The starting design is a 124-residue nanobody (VHH) modelled against a PssE/Cps14G family polysaccharide biosynthesis glycosyltransferase from Bacillaceae.

Target sequence: MIFVTVGTQKFPFDRLFIELDRLIGEGLLKEEVIAQIGYTKYQPKNFSTSQFLTEDEVEKYMNSSKIVITHAGTSSIINCMKKKKKTVVIPRLSKFNEHIDDHQIEIATLFKEKNAVELVENIEDLQKKIQECESKEYNFLTFDNQLLLASIRDYITGN

Starting nanobody: QVQLVESGGGLVQAGDSLTLSCAASGRTSDVFVMGWFRQHPGKEREFVASILVIGGGTYYADSVKGRFTISRDDVKNMVYLQMNSLKPEDTAVYYCAAARSDDNPDIVGDYNYWGQGTQVTVSS

Computed backbone of the complex, before any changes:
């Protein structure tokens, strides 16, 4: 099972769910998908969706998943790392009206560079990145928020 | 649980500057946003400023842009609000807040932990 969760930002994320629905509908992805889609306007036809999930439901689906597909919210990525879940990350982009700014690219890039996640920059690579994620080994970072904060701040600011 | 303690409020004159401080303690490892909200008499709490714990991105209400600056000290686990060019309309109780999600850093309902508030009064 693949669990998809995209946060609660009041912006659509149609780009992800259109491609995911295509992959399943065309038989290119055969795993069961359960998705929390937030404010996404596109309605997938080929898998189960919910607009929002409780924290307990998210925990349950994460625990039963082999791969998590998510946006580049920092809390989302770190929660996946704490559960040692292989994670495919698609950053929300302002040019697609998915977020107010492009901060998620910076965060996603940082976690990719630490070998913590699989990063999808172009949505047409989604299938390939899911397949690679199944066979790759990842560095599930041990988190103290204070140590992680210092590392990321130094990276972004050049310190 | 996370505890938040504000300090630095007081009575000032229009045009003055004031710095608010917020000390965070407890289980802060799950906090990804810290922010300031304010409540004018008889009104609901409104967003003032917030800072992402990771990446350091900042957000401001339009009414305070250019006058207020939010900053954070990682080592001391402190958040500061520098308030410059204060106006009588800035008079409010100011609340420090913290959130477990960085999805909506300007939305009051996304914040999980709240301080007791500190009064700021700006006289004309």
């Amino acid at each position: 099972m693949i669990f998809v969760t995209v946060g609660t930002q009041k912006f659509p994320f149609d780009r992800l769910f259109i491609e995911l629905d295509r992959l399943i509908g065309e038989g290119l992805l055969k795993e069961e998908v359960i998705a929390q889609i937030g404010y996404t306007k596109y309605q997938p036809k080929n898998f189960s969706t919910s607009q929002f999930l409780t924290e307990d439901e998210v925990e349950k689906y994460m625990n039963s998943s082999k791969i998590v597909i998510t946006h580049a919210g920092t809390s989302s990525i770190i929660n996946c790392m704490k559960k040692k879940k292989k994670t495919v990350v698609i950053p929300r982009l302002s040019k697609f009206n998915e977020h107010i700014d492009d901060h998620q690219i910076e965060i996603a890039t940082l976690f990719k560079e630490k070998n913590a996640v699989e990063l999808v920059e172009n949505i047409e690579d989604l299938q390939k990145k899911i397949q690679e994620c199944e066979s790759k080994e990842y560095n599930f970072l041990t988190f103290d928020n204070q140590l992680l904060l210092a590392s990321i701040r130094d990276y972004i600011t050049g310190n | 649980q996370v505890q938040l303690v504000e300090s630095g409020g007081g009575l000032v004159q229009a045009g003055d500057s004031l710095t608010l401080s917020c000390a965070a303690s407890g289980r802060t490892s799950d906090v990804f946003v810290m922010g300031w909200f304010r409540q004018h008499p008889g009104k609901e709490r409104e967003f003032v400023a917030s800072i992402l714990v990771i990446g350091g991105g900042t957000y401001y209400a339009d009414s305070v842009k250019g006058r207020f600056t939010i900053s954070r000290d990682d080592v001391k686990n402190m958040v500061y609000l520098q308030m410059n060019s204060l106006k009588p309309e800035d008079t409010a109780v100011y609340y420090c807040a913290a959130a477990r999600s960085d999805d909506n850093p300007d939305i009051v309902g996304d914040y999980n932990y709240w301080g007791q508030g500190t009064q700021v009064t700006v006289s004309s």

Residues are numbered sequentially along each chain, not by an antibody scheme. All structures and binding outcomes are predictions from a computer model's assessment of the interface, not measurements.

In CDR3, Asp102 hydrogen-bonds to target helix residues Thr74 and Ser75, Asp103 and Asn104 bond to the target loop around Thr8, and Arg100 forms a salt bridge with target Glu55. In CDR1, Phe32 rests against target Thr74, Ser75 and Ile78, Ser29 meets target Asn145, and Asp30 pairs with target Lys82. Val53 and Ile54 of CDR2 lie against the target helix bearing Leu149. Target Arg153 pairs with framework Asp74 but also sits near the like-charged binder Arg72. Each round mutates the parent, meaning the leading design at that point, and is judged against it.

Round 1 introduces p.Val53Trp in CDR2, and predicted affinity rises. Valine touches only target Leu149, whereas tryptophan also reaches target Thr74, Ile78 and Arg153. The broad indole plausibly covers more of the surface between these helices. The nanobody repositions, bringing its Ile54 to target Phe111 and its Tyr59 to target Asp101, while Asp103 loses a hydrogen bond to target Gln9. This variant becomes the parent.

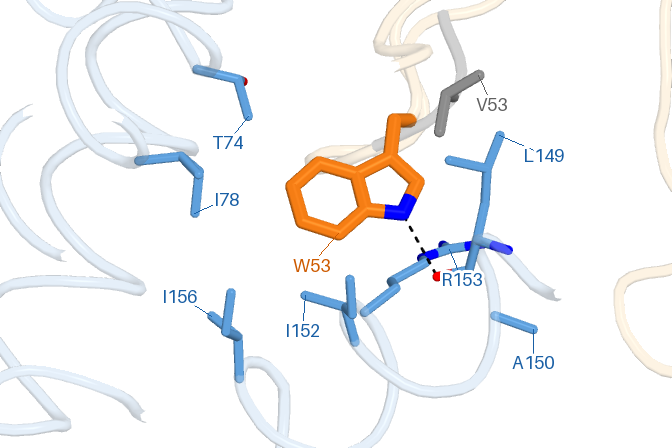
Close-up of p.Val53Trp near target Thr74, Ile78, Leu149 and Arg153, with the old side chain gray, the new one orange and target residues blue. The close-ups each come from a single predicted structure, whose polar contacts are dashed; the text follows the consensus of the predictions, so the two can differ.

With p.Asn104Thr in CDR3, round 2 sees computed binding go down. Asparagine hydrogen-bonds to the backbone and side chain of target Thr8, but threonine only grazes target Thr8 and Gln9. The shorter, branched side chain probably cannot reach the same partners. The binder also moves, drawing Phe32 and Trp53 off target Thr74. Asn104 stays.

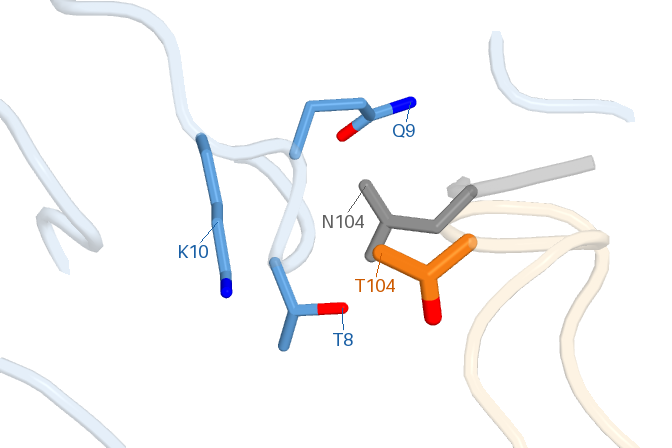
The p.Asn104Thr site beside target Thr8, Gln9 and Lys10.

Round 3 tests p.Gly57Thr in CDR2, which leaves predicted affinity essentially unchanged. Glycine skims target His103, and threonine does little more, brushing target Asp101 as well. Binder Tyr59 gains a hydrogen bond to target His103 but leaves target Asp101, and Trp53 and Ile54 each give up some packing. These changes may offset one another. The mutation is not carried forward.

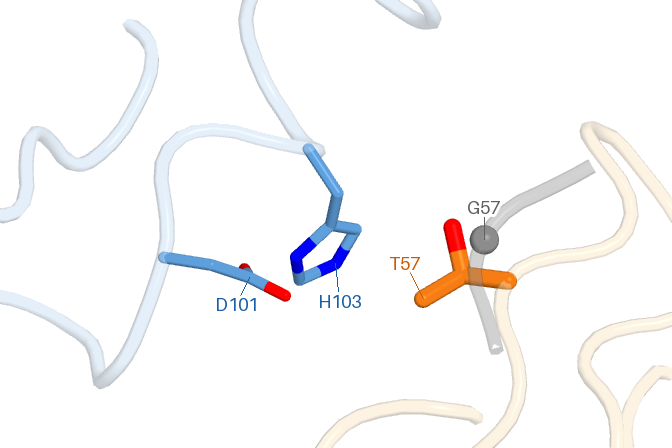
The p.Gly57Thr site with target Asp101 and His103.

In round 4, p.Gly26Val/p.Leu52Ile/p.Ile54Ser comes out behind in the prediction. Val26 gives CDR1 a new contact with target Gln146, and Ile52 in CDR2, like leucine, only just reaches target His103. Ile54 lies against target Thr74, Phe111 and Ile156, of which serine keeps only Thr74. Removing a hydrophobic side chain from this patch is a plausible cost, but the binder also moves and loses the salt bridge from Asp30 to target Lys82, and no mutation is isolated. The parent stands.

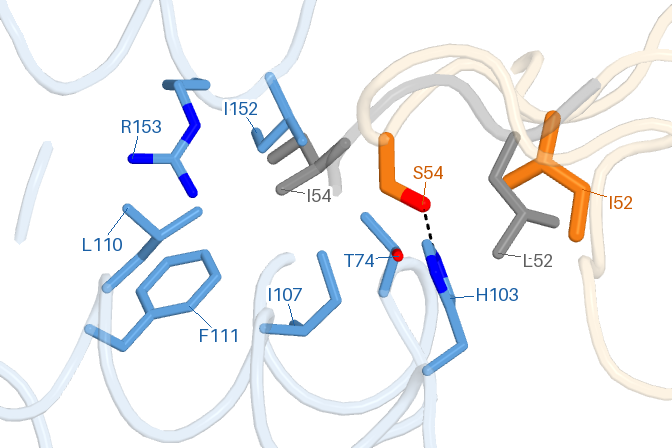
The p.Ile54Ser and p.Leu52Ile sites near target Thr74, His103, Ile107 and Phe111.

Round 5 makes p.Asn104Asp in CDR3, and predicted affinity falls steeply. The parent's asparagine bonds to target Thr8, while the variant has no reliable docking from which to read contacts. Aspartate is similar in shape, but it cannot donate a side-chain hydrogen bond and adds charge beside binder Asp102 and Asp103. Together with the threonine result, this suggests a need for both the reach and the neutral amide of asparagine, which is retained.

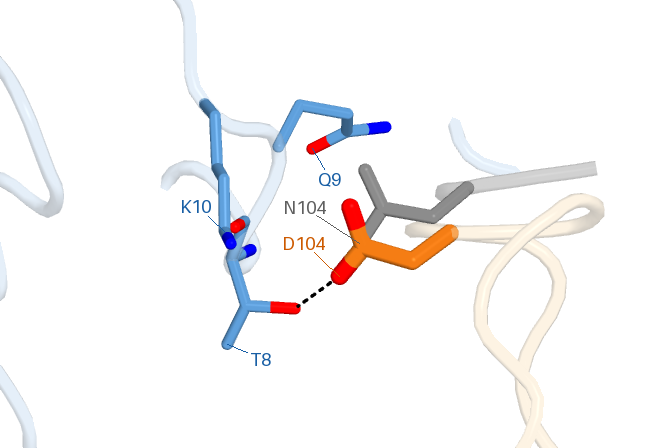
Close-up of p.Asn104Asp with target Thr8, Gln9 and Lys10.

For p.Asp102Tyr in CDR3, the mutation of round 6, computed binding goes down sharply. Aspartate nestles against target Gly73 and Thr74 and bonds to the backbone of target Thr74 and Ser75, as a small carboxylate often does at the start of a helix. With tyrosine the model cannot place the binder with confidence, probably because the bulky ring cannot reproduce that close polar fit. Asp102 is kept.

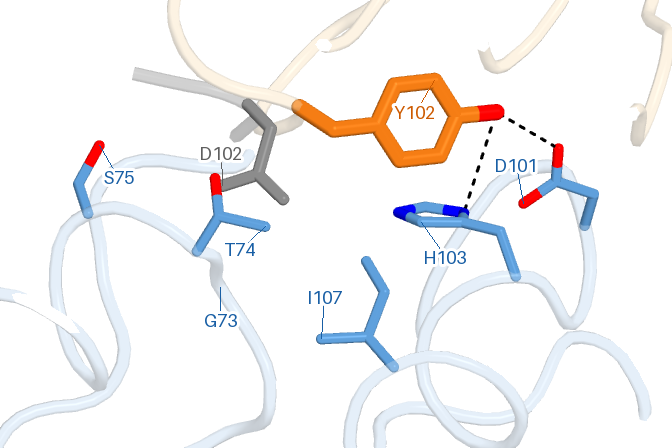
The p.Asp102Tyr site among target Gly73, Thr74, Ser75 and His103.

Round 7 brings p.Leu52Tyr to CDR2 and comes out ahead in the prediction. Leucine merely brushes target His103 and Ile107. Tyrosine lies against target Asp101 and His103 and hydrogen-bonds to target His99 and Asp101, so a long ring with a polar tip appears to suit this polar loop. As the binder resettles, Ile54 meets target Ile107 and Ile152, Trp53 leaves target Thr74 and Arg153, and Asp30 parts from target Lys82. The new parent carries Tyr52 and Trp53.

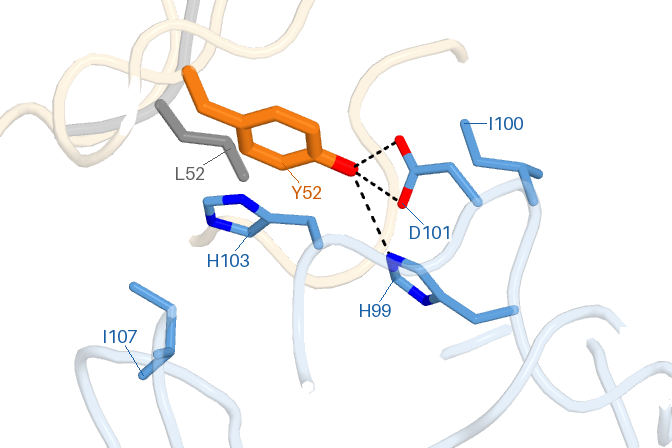
Close-up of p.Leu52Tyr with target His99, Ile100, Asp101 and His103.

In round 8, p.Ile107Trp in the binder's CDR3 leaves computed binding about level. Both side chains rest against target Lys10, and binder Asn104 picks up a hydrogen bond to that lysine's backbone. The larger ring finds no new partner, suggesting that extra hydrophobic bulk offers little here. The parent is unchanged.

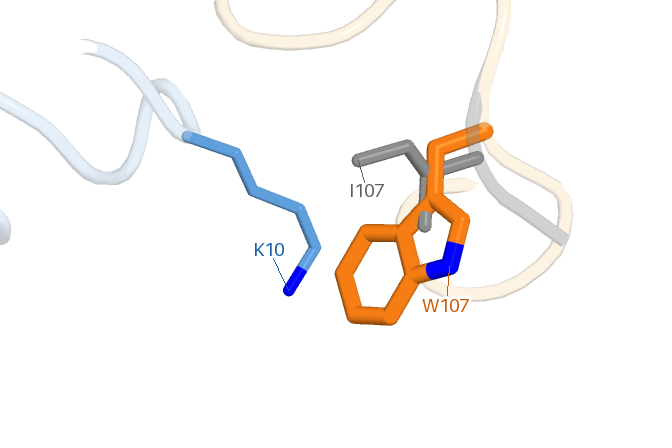
The binder's p.Ile107Trp site next to target Lys10.

Round 9, p.Ser29Phe in CDR1, produces no clear change in predicted affinity. Serine touches target Asn145, whereas the phenylalanine residue bonds to target Leu149 from main chain to main chain, which does not use its ring. Binder Phe32 trades target Ile78 for Ile152. Contacts seem to be rearranged without net benefit, and Ser29 remains.

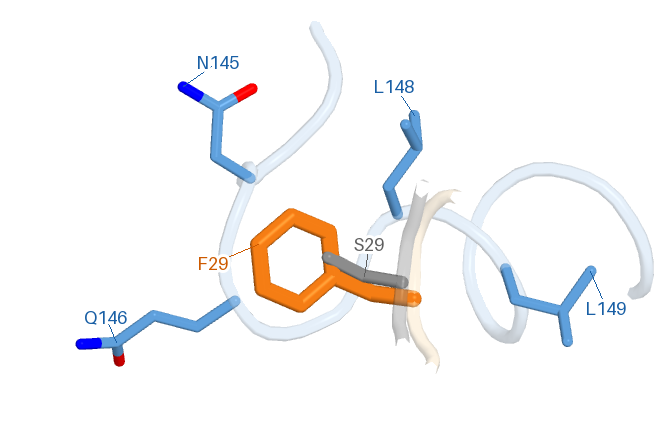
The p.Ser29Phe site near target Asn145, Gln146, Leu148 and Leu149.

The charge reversal p.Arg100Glu in CDR3, in round 10, comes out roughly even in the prediction. In this parent, arginine lacks its original salt bridge to target Glu55 and only grazes target Ser75, as does glutamate. That remoteness probably explains why either charge is tolerated. Binder Asp103 loses its bond to target Gln9 at no evident cost. The mutation is not adopted in this round.

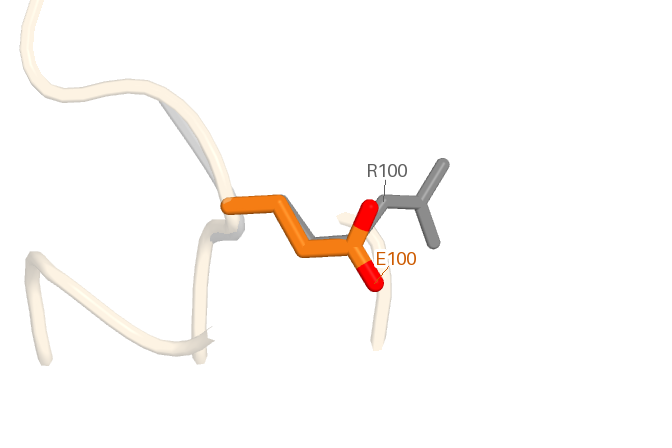
Close-up of p.Arg100Glu, with no target residue near enough to be drawn.

Round 11 applies p.Tyr52Phe in CDR2, and predicted affinity falls by a wide margin. Phenylalanine still touches target His103 but loses the hydrogen bonds to target His99 and Asp101. Nearby, binder Asp102 exchanges its bond to target His103 for bonds to target Ser75, and Pro105 leaves target Ile100. Because only the hydroxyl is removed, that group appears central to the benefit of tyrosine, which stays.

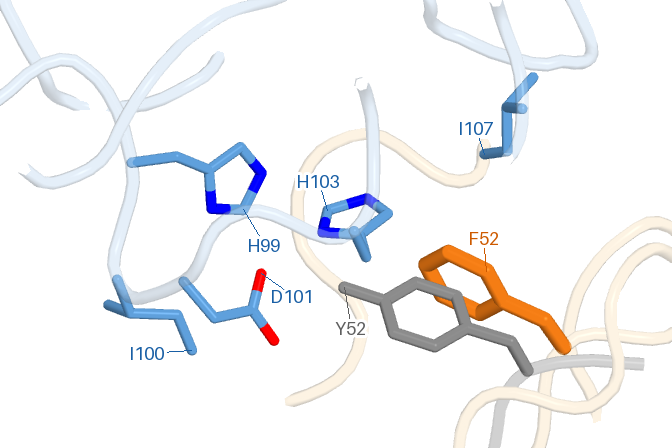
The p.Tyr52Phe site facing target His99, Asp101 and His103.

In round 12, p.Ile54Tyr/p.Asp103Asn/p.Asp106Gln comes out far behind in the prediction. In the parent, Ile54 of CDR2 sits against target Ile107 and Ile152, while in CDR3 Asp103 bonds to target Thr8 and Gln9 and Asp106 touches target Ile100. The variant yields no dependable complex. Crowding at position 54 or the loss of either negative charge could be responsible, and the round cannot separate them. All three are discarded.

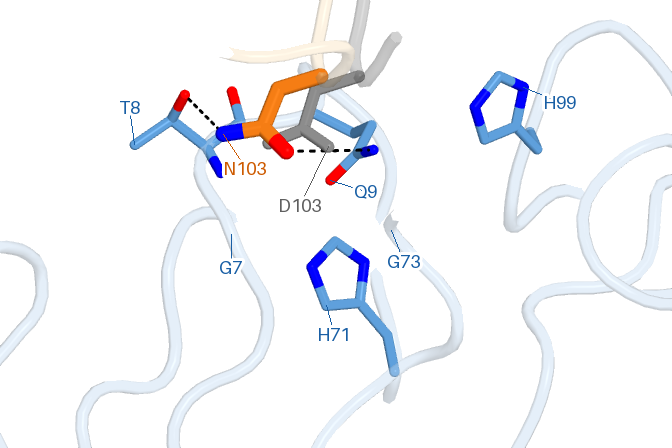
Close-up of p.Asp103Asn with target Gly7, Thr8, Gln9 and His71.

With p.Tyr52Ser in CDR2, round 13 sends computed binding down. Serine has a hydroxyl but makes no lasting target contact, presumably being too short to reach target His99 and Asp101. The binder shifts, and Pro105 and Asp106 leave target Ile100. Restored salt bridges from binder Asp30 to target Lys82 and from binder Arg100 to target Glu55 do not compensate. The contacts do not explain why serine fares less badly than phenylalanine. Tyr52 is retained.

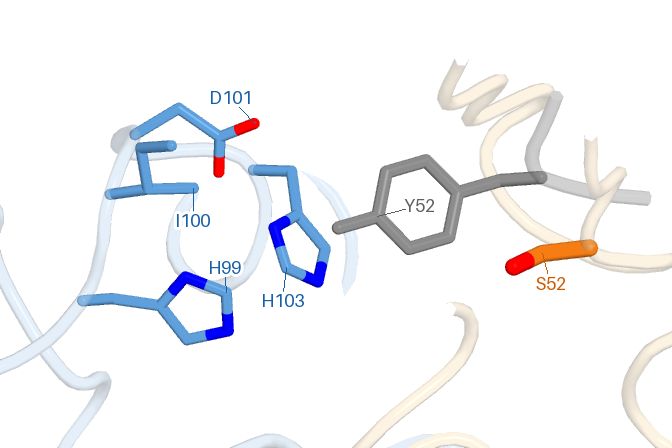
The p.Tyr52Ser site with target His99, Ile100, Asp101 and His103.

Round 14 combines p.Tyr59Gly/p.Asp102Tyr/p.Asp103Arg, and predicted affinity falls heavily. The mutations remove a CDR2 ring that rests on target Ile100 and the CDR3 carboxylates that bond to target Thr74, His103, Thr8 and Gln9. No trustworthy binding arrangement emerges. Since p.Asp102Tyr alone is similarly damaging in round 6, it may suffice here, leaving the effects of the other two unknown. The parent stands.

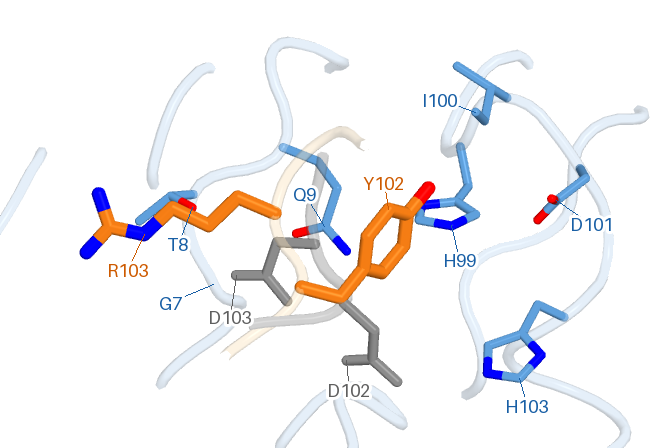
The p.Asp102Tyr and p.Asp103Arg sites, with the variant laid onto the parent's pose, near target Thr8, Gln9, Asp101 and His103.

For p.Asp103Gly in CDR3, tested in round 15, computed binding goes down drastically. Aspartate bonds to the backbone of target Thr8 and the side chains of target Thr8 and Gln9, whereas the glycine variant cannot be docked convincingly. The likely cause is loss of this polar anchor, perhaps compounded by a more flexible loop. Asp103 stays.

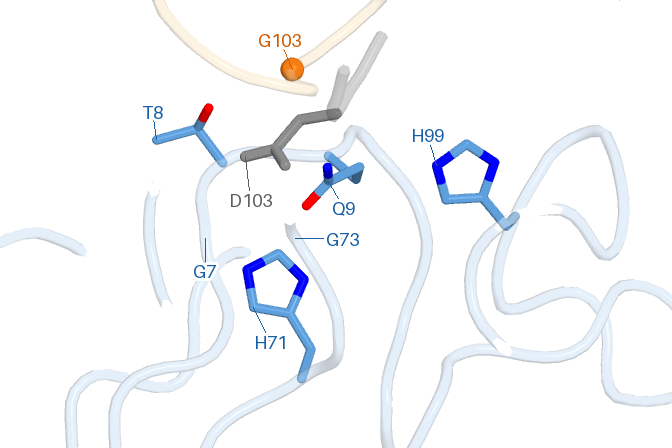
Close-up of p.Asp103Gly beside target Gly7, Thr8 and Gln9.

In round 16, p.Trp53Val/p.Arg100Glu/p.Ile107Glu comes out ahead in the prediction. Trp53 in CDR2 by now touches only target Leu149, and the restored valine has no persistent contact. In CDR3, Glu100 skims target Ser75 as arginine does, while Glu107 keeps the contact with target Lys10 and adds a salt bridge to it. Binder Asp106 also pairs with that lysine, and Asn104 bonds to its backbone. Charge complementarity around target Lys10 is the likeliest explanation, although p.Ile107Glu is not tested alone. All three mutations pass into the parent.

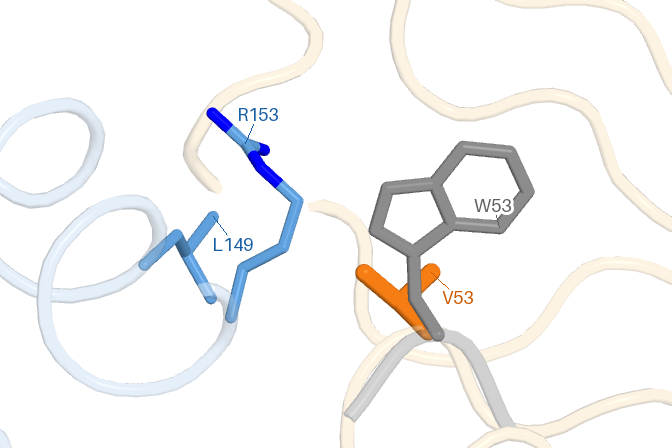
The p.Trp53Val site near target Leu149 and Arg153.

Round 17 introduces p.Tyr52Asn/p.Ile54Val/p.Asp102Leu, and predicted affinity falls markedly. In CDR2, the mutations replace the tyrosine that bonds to target His99 and Asp101 and shorten the side chain against target Ile107 and Ile152. In CDR3, leucine cannot supply the side-chain bonds of aspartate to target Thr74 and His103. The variant's placement is too uncertain to interpret. Earlier rounds implicate positions 52 and 102, but their shares here are unresolved. The parent is kept.

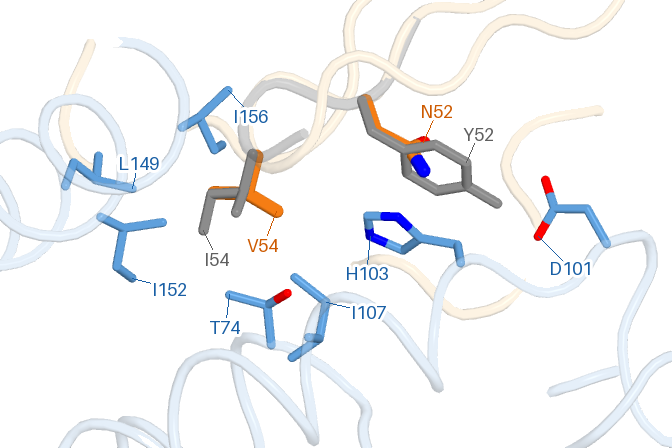
The p.Ile54Val and p.Tyr52Asn sites, with the variant laid onto the parent's pose, near target Asp101, His103, Ile107 and Ile152.

The best design overall is that of round 16, which differs from the start by p.Leu52Tyr/p.Arg100Glu/p.Ile107Glu. It comes out far ahead of the starting nanobody in the prediction, with a confidently modelled interface.

Final nanobody: QVQLVESGGGLVQAGDSLTLSCAASGRTSDVFVMGWFRQHPGKEREFVASIYVIGGGTYYADSVKGRFTISRDDVKNMVYLQMNSLKPEDTAVYYCAAAESDDNPDEVGDYNYWGQGTQVTVSS

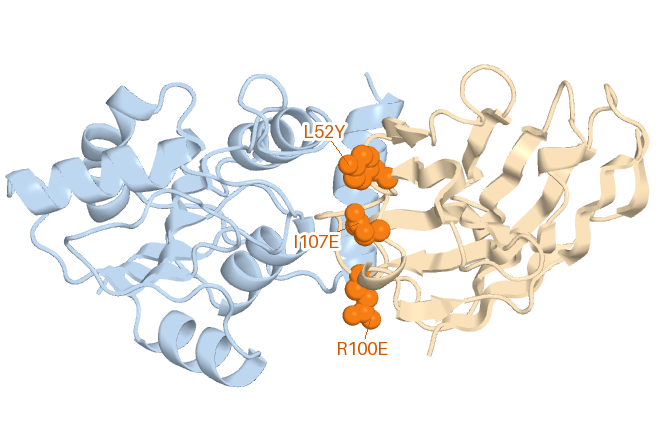
The whole final complex, with the target pale blue, the binder pale orange and the side chains that differ from the start as orange spheres.

Against this target, the predictions favor a closely fitted polar interface. CDR3 needs small hydrogen-bonding side chains: Asp102 at target Thr74 and His103, Asp103 at target Thr8 and Gln9, and the neutral amide of Asn104 along the backbone of that same loop. Binder position 52 calls for tyrosine, whose length and hydroxyl together reach target His99 and Asp101. Acidic residues at binder positions 106 and 107 appear to suit target Lys10, though the evidence comes from a combined change.

Around this core, binder Phe32 covers target Thr74, Ser75 and Ile78, Ile54 meets target Ile107 and Ile152, Tyr59 and Pro105 rest on target Ile100, and Asp74 pairs with target Arg153. None of these is mutated on its own. Tryptophan at binder position 53 helps early but is absent from the best design, and the single changes at binder positions 29, 57 and 100 make little difference. The predictions argue against a bulky ring at binder position 102, removing the side chain at 103, shortening or charging the amide at 104, and giving up either the hydroxyl or the reach of Tyr52.